Client: The target is ATP synthase subunit delta from Gammaproteobacteria: MAELKTVARPYAKAAFEVAREQGQVAEWANMLSILATATKEPKLSVALQNPAFSAQEKATALAEVCSEVITEQGKGYLVSLAENKRLTLLPAISELFEQFKLNYEKAVDVVVTSAFALSAEQEQTLAASLGKKLDRNVNLTSETDASLIGGVVIRTGDLIIDGSVRGKLAKLAEAINS
The starting design is a 75-residue minibinder: SELRRLLRTFARRLREARDLGIDSPLIRRAYRAFVRVKIREVFGDDDDDDDEEVEEARAILEELEAAVERAARRR

In silico complex, binder last:
């Protein structure tokens, strides 16, 4: 089972990248889960392992059984798996895809701007600390901006956390003028 | 046949659920039940009227129908 996941991982990653690029991660996860269920059914499993059937015939049979969830890209994916004799990996592929989906949904892109360049160790420590605070997997990019005077500005999506000296002075100036 | 009617009803309700944007664990259970019944229909093992999978599929279809009706009333 662990060896099956090792062989399955490239196929799961390829499907995940396509799904992510098209904004269809949930749709692909559902499709792969249902395909995996179908491959475990004894009658279909026997047919999928029968060398008398072509790769296209096996892919078509699986697509027909899963007709309410399969997409045209899903059919092409099934043909590719069948041609490489990998249809039986679909359960492992589905499990790995779900792991990629969970990691992706927890991932957040964070840009850190600082007055001075951060070392790799400082970046790792900050990413780990932010990950714990946000309960997310942080993908950190660092930038420098000498106008910050000191401190850091952290951006993720629309959220901005401004811990710079410049930012704190701006807040003070705003409070004085109100 | 009885299986074909069940499959047609199932397919209709799954499409309705998709169109209504229903997103719950029930939807995956419903797709899985559909697949199991479809395989039985395709491979001709329909002499087994006491099949627990068919009875389970009917129960899941009832849950799906209720979910679709609730979502439709909210629109």
């Amino acid at each position: 089972m662990a060896e099956l996941k090792t062989v399955a991982r490239p196929y799961a990653k390829a499907a995940f990248e396509v799904a992510r690029e098209q904004g269809q991660v949930a749709e692909w996860a559902n499709m792969l889960s249902i395909l995996a269920t179908a491959t475990k059914e004894p009658k279909l499993s026997v047919a999928l392992q029968n060398p008398a059937f072509s790769a296209q015939e096996k892919a078509t049979a699986l697509a027909e059984v899963c007709s309410e969830v399969i997409t045209e890209q899903g059919k092409g994916y099934l043909v590719s798996l069948a041609e490489n004799k990998r249809l039986t990996l679909l359960p492992a592929i589905s499990e790995l895809f779900e792991q990629f989906k969970l990691n992706y949904e927890k991932a957040v892109d964070v840009v850190v701007t600082s007055a001075f360049a951060l070392s790799a160790e400082q970046e790792q420590t900050l990413a780990a600390s932010l990950g714990k605070k946000l309960d997310r997997n942080v993908n950190l990019t660092s930038e420098t901006d000498a106008s910050l005077i000191g401190g850091v500005v952290i951006r993720t999506g629309d959220l901005i956390i401004d811990g710079s000296v410049r930012g704190k002075l701006a807040k003070l100036a705003e409070a004085i003028n109100s | 046949s009885e299986l074909r009617r069940l499959l047609r009803t199932f397919a209709r309700r799954l499409r309705e659920a998709r169109d209504l944007g229903i997103d719950s664990p029930l939807i995956r259970r419903a797709y899985r039940a559909f697949v199991r019944v479809k395989i039985r229909e395709v491979f001709g093992d329909d002499d087994d009227d006491d099949d627990e999978e068919v009875e389970e599929a009917r129960a899941i279809l009832e849950e799906l129908e209720a979910a679709v009706e609730r979502a439709a009333r909210r629109r």
Where does it sit?

Consultant: Every structure and outcome here is computed, not measured. The binder's second helix lays Tyr31, Val35, Ile39 and Phe43 along a largely nonpolar strip that includes the target's Ile34, Ala38, Leu44 and Val65. Around it, binder arginines pair with the target's Glu41, Glu68 and Glu98.

Client: What does D19R, in the first helix, do to complex formation?

Consultant: Complex formation is predicted to be favoured, so Arg19 is carried forward. Neither side chain holds a steady target contact, although binder Phe43 gains packing against target Ala47. Trading a negative charge for a positive one may suit this glutamate-rich surface, but no direct contact explains the gain.

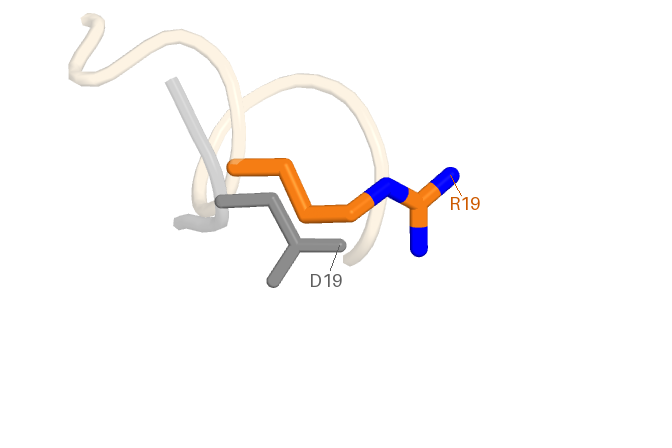
D19R, with no target residue close enough to draw; close-ups show the old side chain in gray, the new in orange and target residues in blue. Only one of the repeated predictions is pictured each time, with dashes for its possible hydrogen bonds; the text counts only contacts that most of the models share.

Client: How does R15H, in the same helix, compare with the best design so far?

Consultant: Binding is expected to be impaired. Arg15 forms a salt bridge with target Glu68, whereas the shorter, mostly neutral histidine finds no lasting partner. The cost probably comes from giving up that pairing with nothing to replace it.

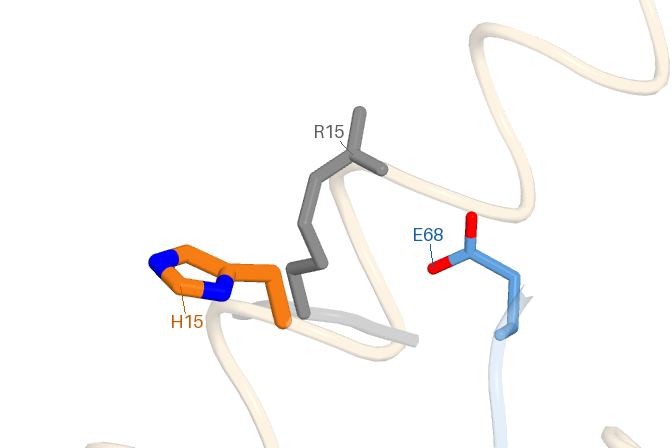
R15H beside target Glu68.

Client: Which way does D45Y, in the loop after the second helix, shift affinity?

Consultant: Downward; predicted affinity drops. Tyrosine still rests against target Lys43 and hydrogen-bonds to its backbone, but loses aspartate's salt bridge to it. Elsewhere, binder Arg32 gains a bridge to target Glu41 while binder Arg28 loses its bridge to Glu98. An acid seems the better partner for this lysine.

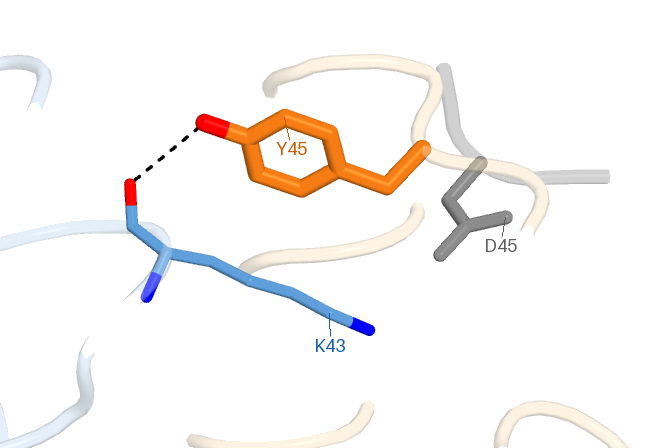
D45Y beside target Lys43.

Client: Is V35F, midway along the second helix, harmful or helpful?

Consultant: Very harmful, the prediction suggests. Val35 nestles against target Ala38 and Val65, and the mutant has no reliably modelled pose. A phenylalanine ring is probably too large for that space.

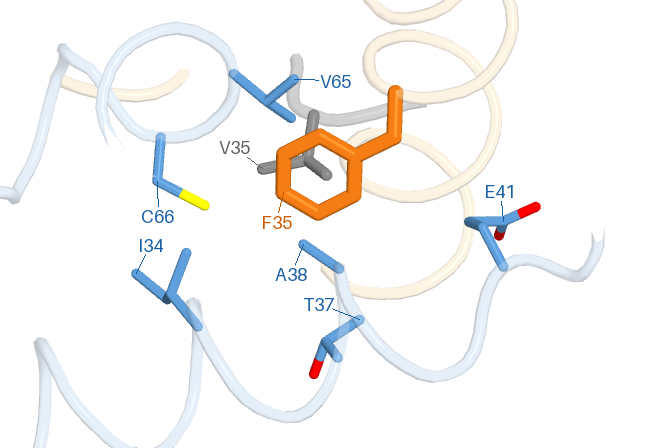
V35F among target Ile34, Thr37, Ala38 and Val65.

Client: What about complex formation with R28Q, earlier in that helix?

Consultant: It is predicted to be disfavoured. Glutamine keeps the hydrogen bond to target Asn30 but loses the packing there and the salt bridge to Glu98. Binder Lys38 also loses its bridge to target Glu64. In this pose, the positive charge appears useful.

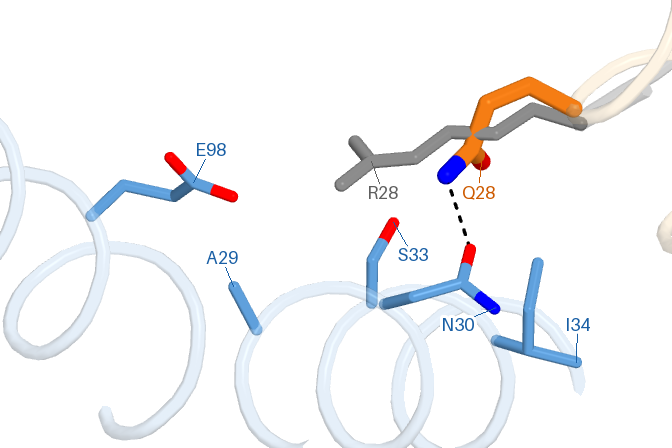
R28Q near target Asn30, Ser33 and Glu98.

Client: How does Y31H, one turn further on, compare?

Consultant: It is predicted to bind less well than the best design so far. Both rings lie against target Ile34, Glu68 and Val69, so the contacts leave the difference unexplained. Perhaps the smaller, more polar histidine covers the nonpolar residues less effectively.

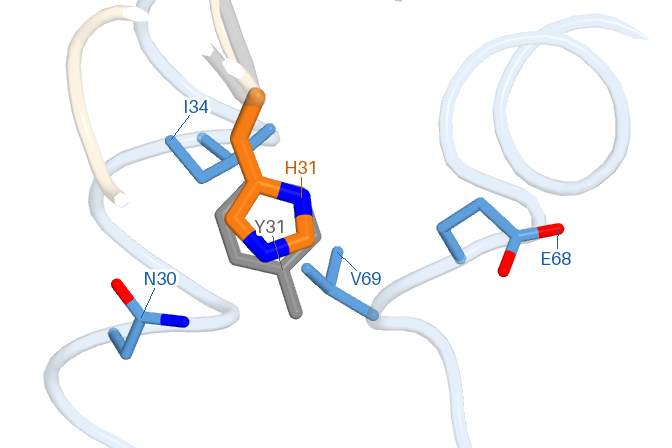
Y31H near target Ile34, Glu68 and Val69.

Client: Where does affinity go with F34Y, also in the second helix?

Consultant: Sharply downward, by prediction. Binder Phe34 leans on target Glu68, and with tyrosine the model cannot place the binder convincingly. The only addition is a hydroxyl, which may lack room or a hydrogen-bonding partner.

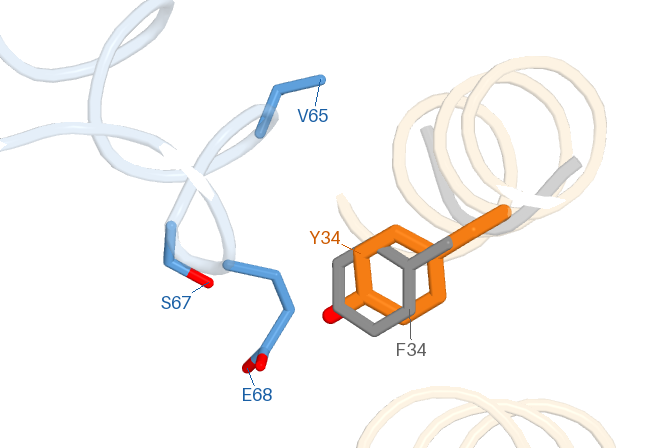
F34Y near target Val65, Ser67 and Glu68.

Client: Does F34L help or harm?

Consultant: It is predicted to harm greatly, again leaving no dependable pose. Leucine is nonpolar but lacks the flat ring that meets target Glu68. Together, the two mutants suggest that this position needs phenylalanine's particular shape as well as its nonpolar character.

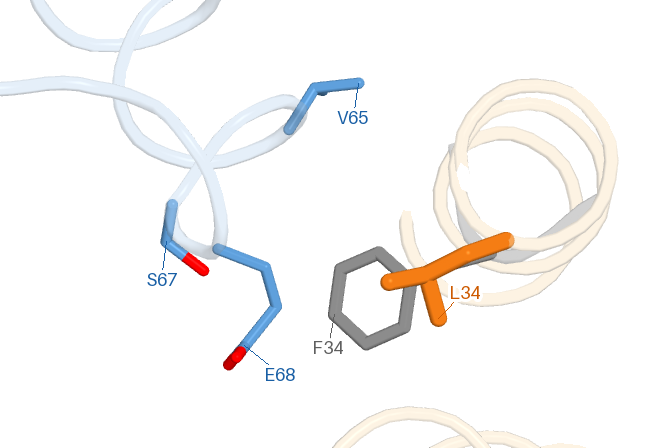
F34L near target Val65, Ser67 and Glu68.

Client: Back in the first helix, what does R15N do to complex formation?

Consultant: Complex formation is predicted to be strongly favoured, and Asn15 joins Arg19 in the best design so far. The pose shifts: position 15 leaves target Glu68 and only brushes Ala26, Glu27 and Asn30. Binder Arg18 moves from the backbone of target Glu68 to lie on Ala26 and Asn30 and hydrogen-bond with Ser33, while binder Arg28 loses its bonds to Asn30 and Glu98.

The gain probably comes from this new seating. Histidine also gives up the Glu68 bridge, so removing arginine is not enough, and asparagine's faint contacts do not explain why it differs.

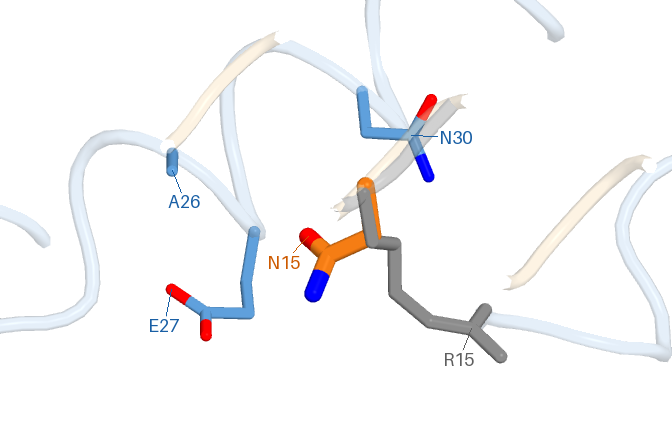
R15N near target Ala26, Glu27 and Asn30, with the old binder laid onto the new pose.

Client: How does F43E, at the end of the second helix, compare with that design?

Consultant: Binding is expected to be impaired. Phenylalanine sits against target Leu44, whereas glutamate turns to Lys43 and forms a salt bridge. Binder Ile39 also loses touch with target Val65. A charge at the edge of the nonpolar strip may disturb more than the new bridge repays.

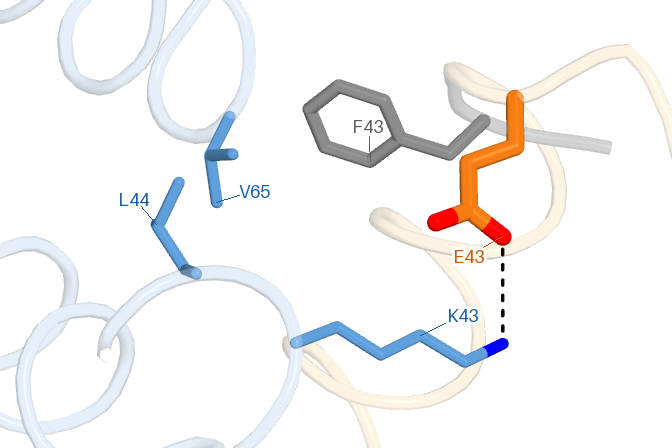
F43E near target Lys43, Leu44 and Val65.

Client: Which way does Y31R move affinity?

Consultant: Downward; computed affinity falls a long way. Tyr31 now hydrogen-bonds to target Asn30 and covers Asn30, Ser33 and Ile34. Arginine bonds to Ser33 instead and reaches Thr37, leaving Asn30, while binder Val35 loses contact with Ile34. As with histidine, a more polar side chain seems a poor replacement for the broad ring.

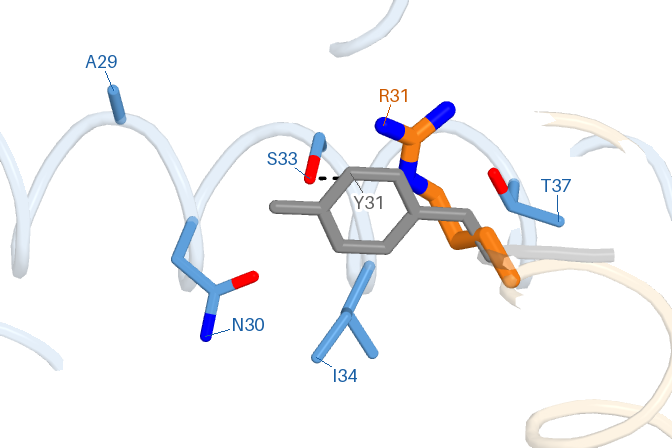
Y31R among target Asn30, Ser33, Ile34 and Thr37.

Client: And next door, is R32I helpful or harmful?

Consultant: Severely harmful, according to the model, which finds no trustworthy pose. Arg32 only grazes target Thr37 and Glu41, so its contacts hardly account for that. Its charge may matter near Glu41, or the branched isoleucine may suit the helix less well.

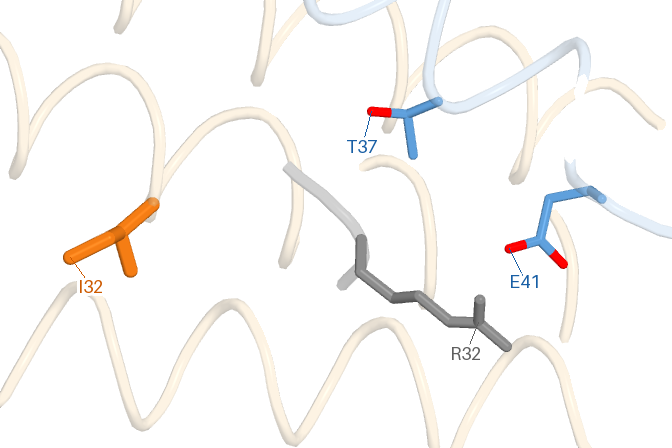
R32I near target Thr37 and Glu41, with the mutant laid onto the earlier design's pose.

Client: How does A11S, in the first helix, affect complex formation?

Consultant: It is predicted to be strongly disfavoured. Ala11 fits against target Glu68, and with serine the binder's placement becomes uncertain. A hydroxyl may be awkward in so close a contact, and serine also supports helices less well than alanine.

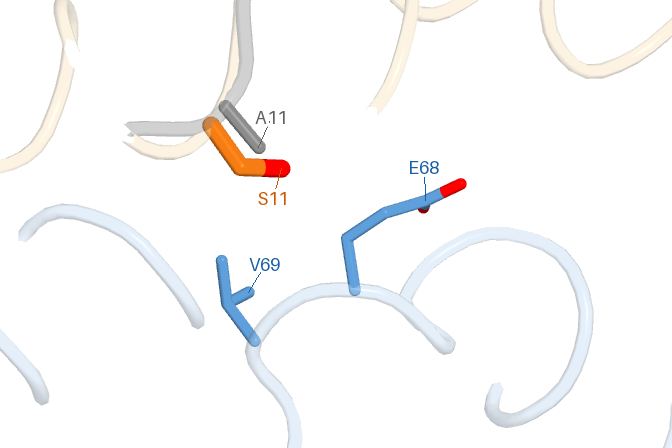
A11S near target Glu68 and Val69, with the mutant laid onto the earlier design's pose.

Client: How does R18F, two turns along, stand against the best design so far?

Consultant: Modelled binding is much impaired. Arg18 lies on target Ala26 and Asn30, hydrogen-bonds to Ser33 and pairs with Glu98, though it sits near the like-charged Lys101. Phenylalanine merely rests on Ala29 and Asn30, and binder Val35 loses target Ile34. This spot appears to need polar interactions that the ring cannot supply.

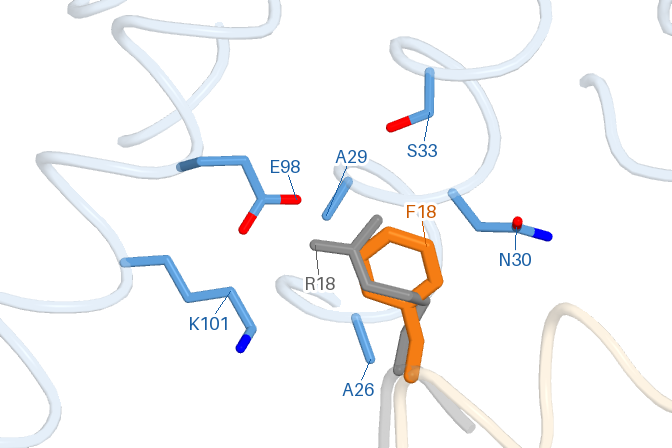
R18F among target Ala29, Asn30, Ser33, Glu98 and Lys101.

Client: What happens to affinity with V42I, late in the second helix?

Consultant: It is expected to drop steeply. Val42 presses against target Glu64, and the mutant yields no credible pose. Isoleucine adds just one carbon, which suggests there is little spare room.

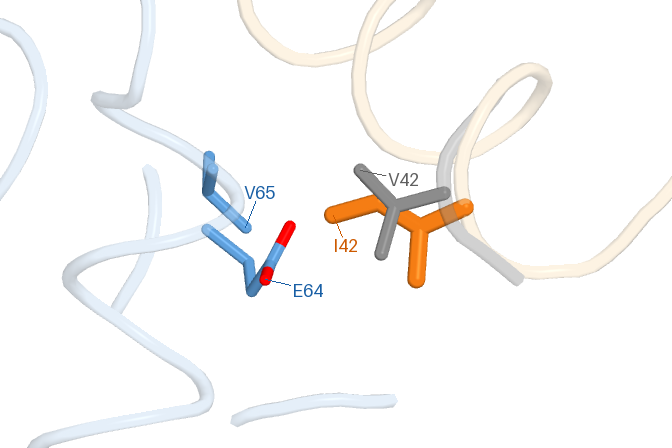
V42I near target Glu64 and Val65, with the mutant laid onto the earlier design's pose.

Client: Is F43V harmful or helpful?

Consultant: Neither, apparently; predicted binding is about the same, and Phe43 stays. Valine gives up the contact with target Leu44, while binder Arg36 gains packing against target Glu41. The ring therefore looks dispensable, and glutamate's penalty here more plausibly comes from its charge.

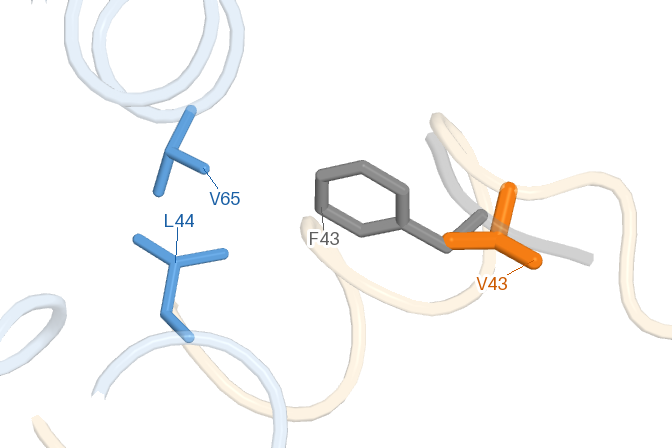
F43V near target Leu44 and Val65.

Client: What does R18E do to complex formation?

Consultant: Complex formation is predicted to be favoured, and Glu18 is kept. Arginine's like-charge encounter with target Lys101 becomes a salt bridge, joined by a hydrogen bond from the binder's backbone. Glutamate also lies on Ala26, Ala29 and Asn30, although it gives up the Ser33 bond and now faces the like-charged Glu98.

Binder Ala11 gains a backbone hydrogen bond to target Asn30, binder Asn15 bonds to the backbone of target Glu27, and binder Arg36 settles against target Glu41. Either charge finds a partner at position 18, but pairing with Lys101 seems to seat the first helix better.

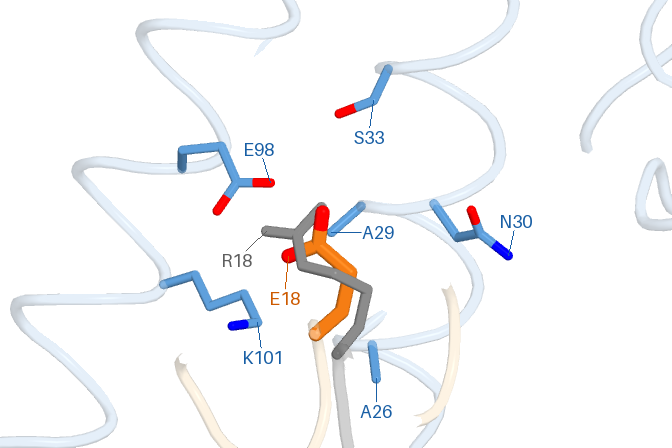
R18E among target Ala26, Asn30, Glu98 and Lys101.

Client: Which design comes out best overall?

Consultant: The one combining D19R, R15N and R18E: SELRRLLRTFARRLNEAERLGIDSPLIRRAYRAFVRVKIREVFGDDDDDDDEEVEEARAILEELEAAVERAARRR
It is predicted to bind far better than the start, with a confidently modelled interface. Arg19, initially without a partner, now touches target Ala26 and forms a salt bridge with Glu27.

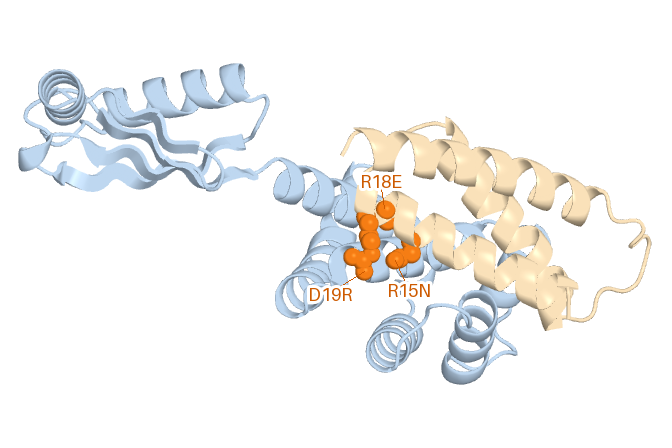
The final complex, with the target in pale blue, the binder in pale orange and side chains that differ from the start as orange spheres.

Client: So what does this target want from a binder?

Consultant: The predictions favour a closely fitted second helix. That means Tyr31 over target Asn30, Ser33 and Ile34, Phe34 against target Ile34, and compact valines at 35, by target Thr37 and Ala38, and at 42, by target Glu64. Position 43 accepts either phenylalanine or valine.

On the first helix, they favour a small Ala11, Asn15 by target Glu27, an acidic Glu18 facing Lys101 and a basic Arg19 facing Glu27. They also favour keeping Arg32 near target Glu41 and Asp45 paired with Lys43.

They argue against extra bulk at 35 or 42, hydroxyls at 11 or 34, leucine at 34, histidine or arginine at 31, phenylalanine at 18 and an acid at 43. A salt bridge is best judged by how the whole binder sits, since gaining one can accompany weaker predicted binding and losing one can accompany a better pose.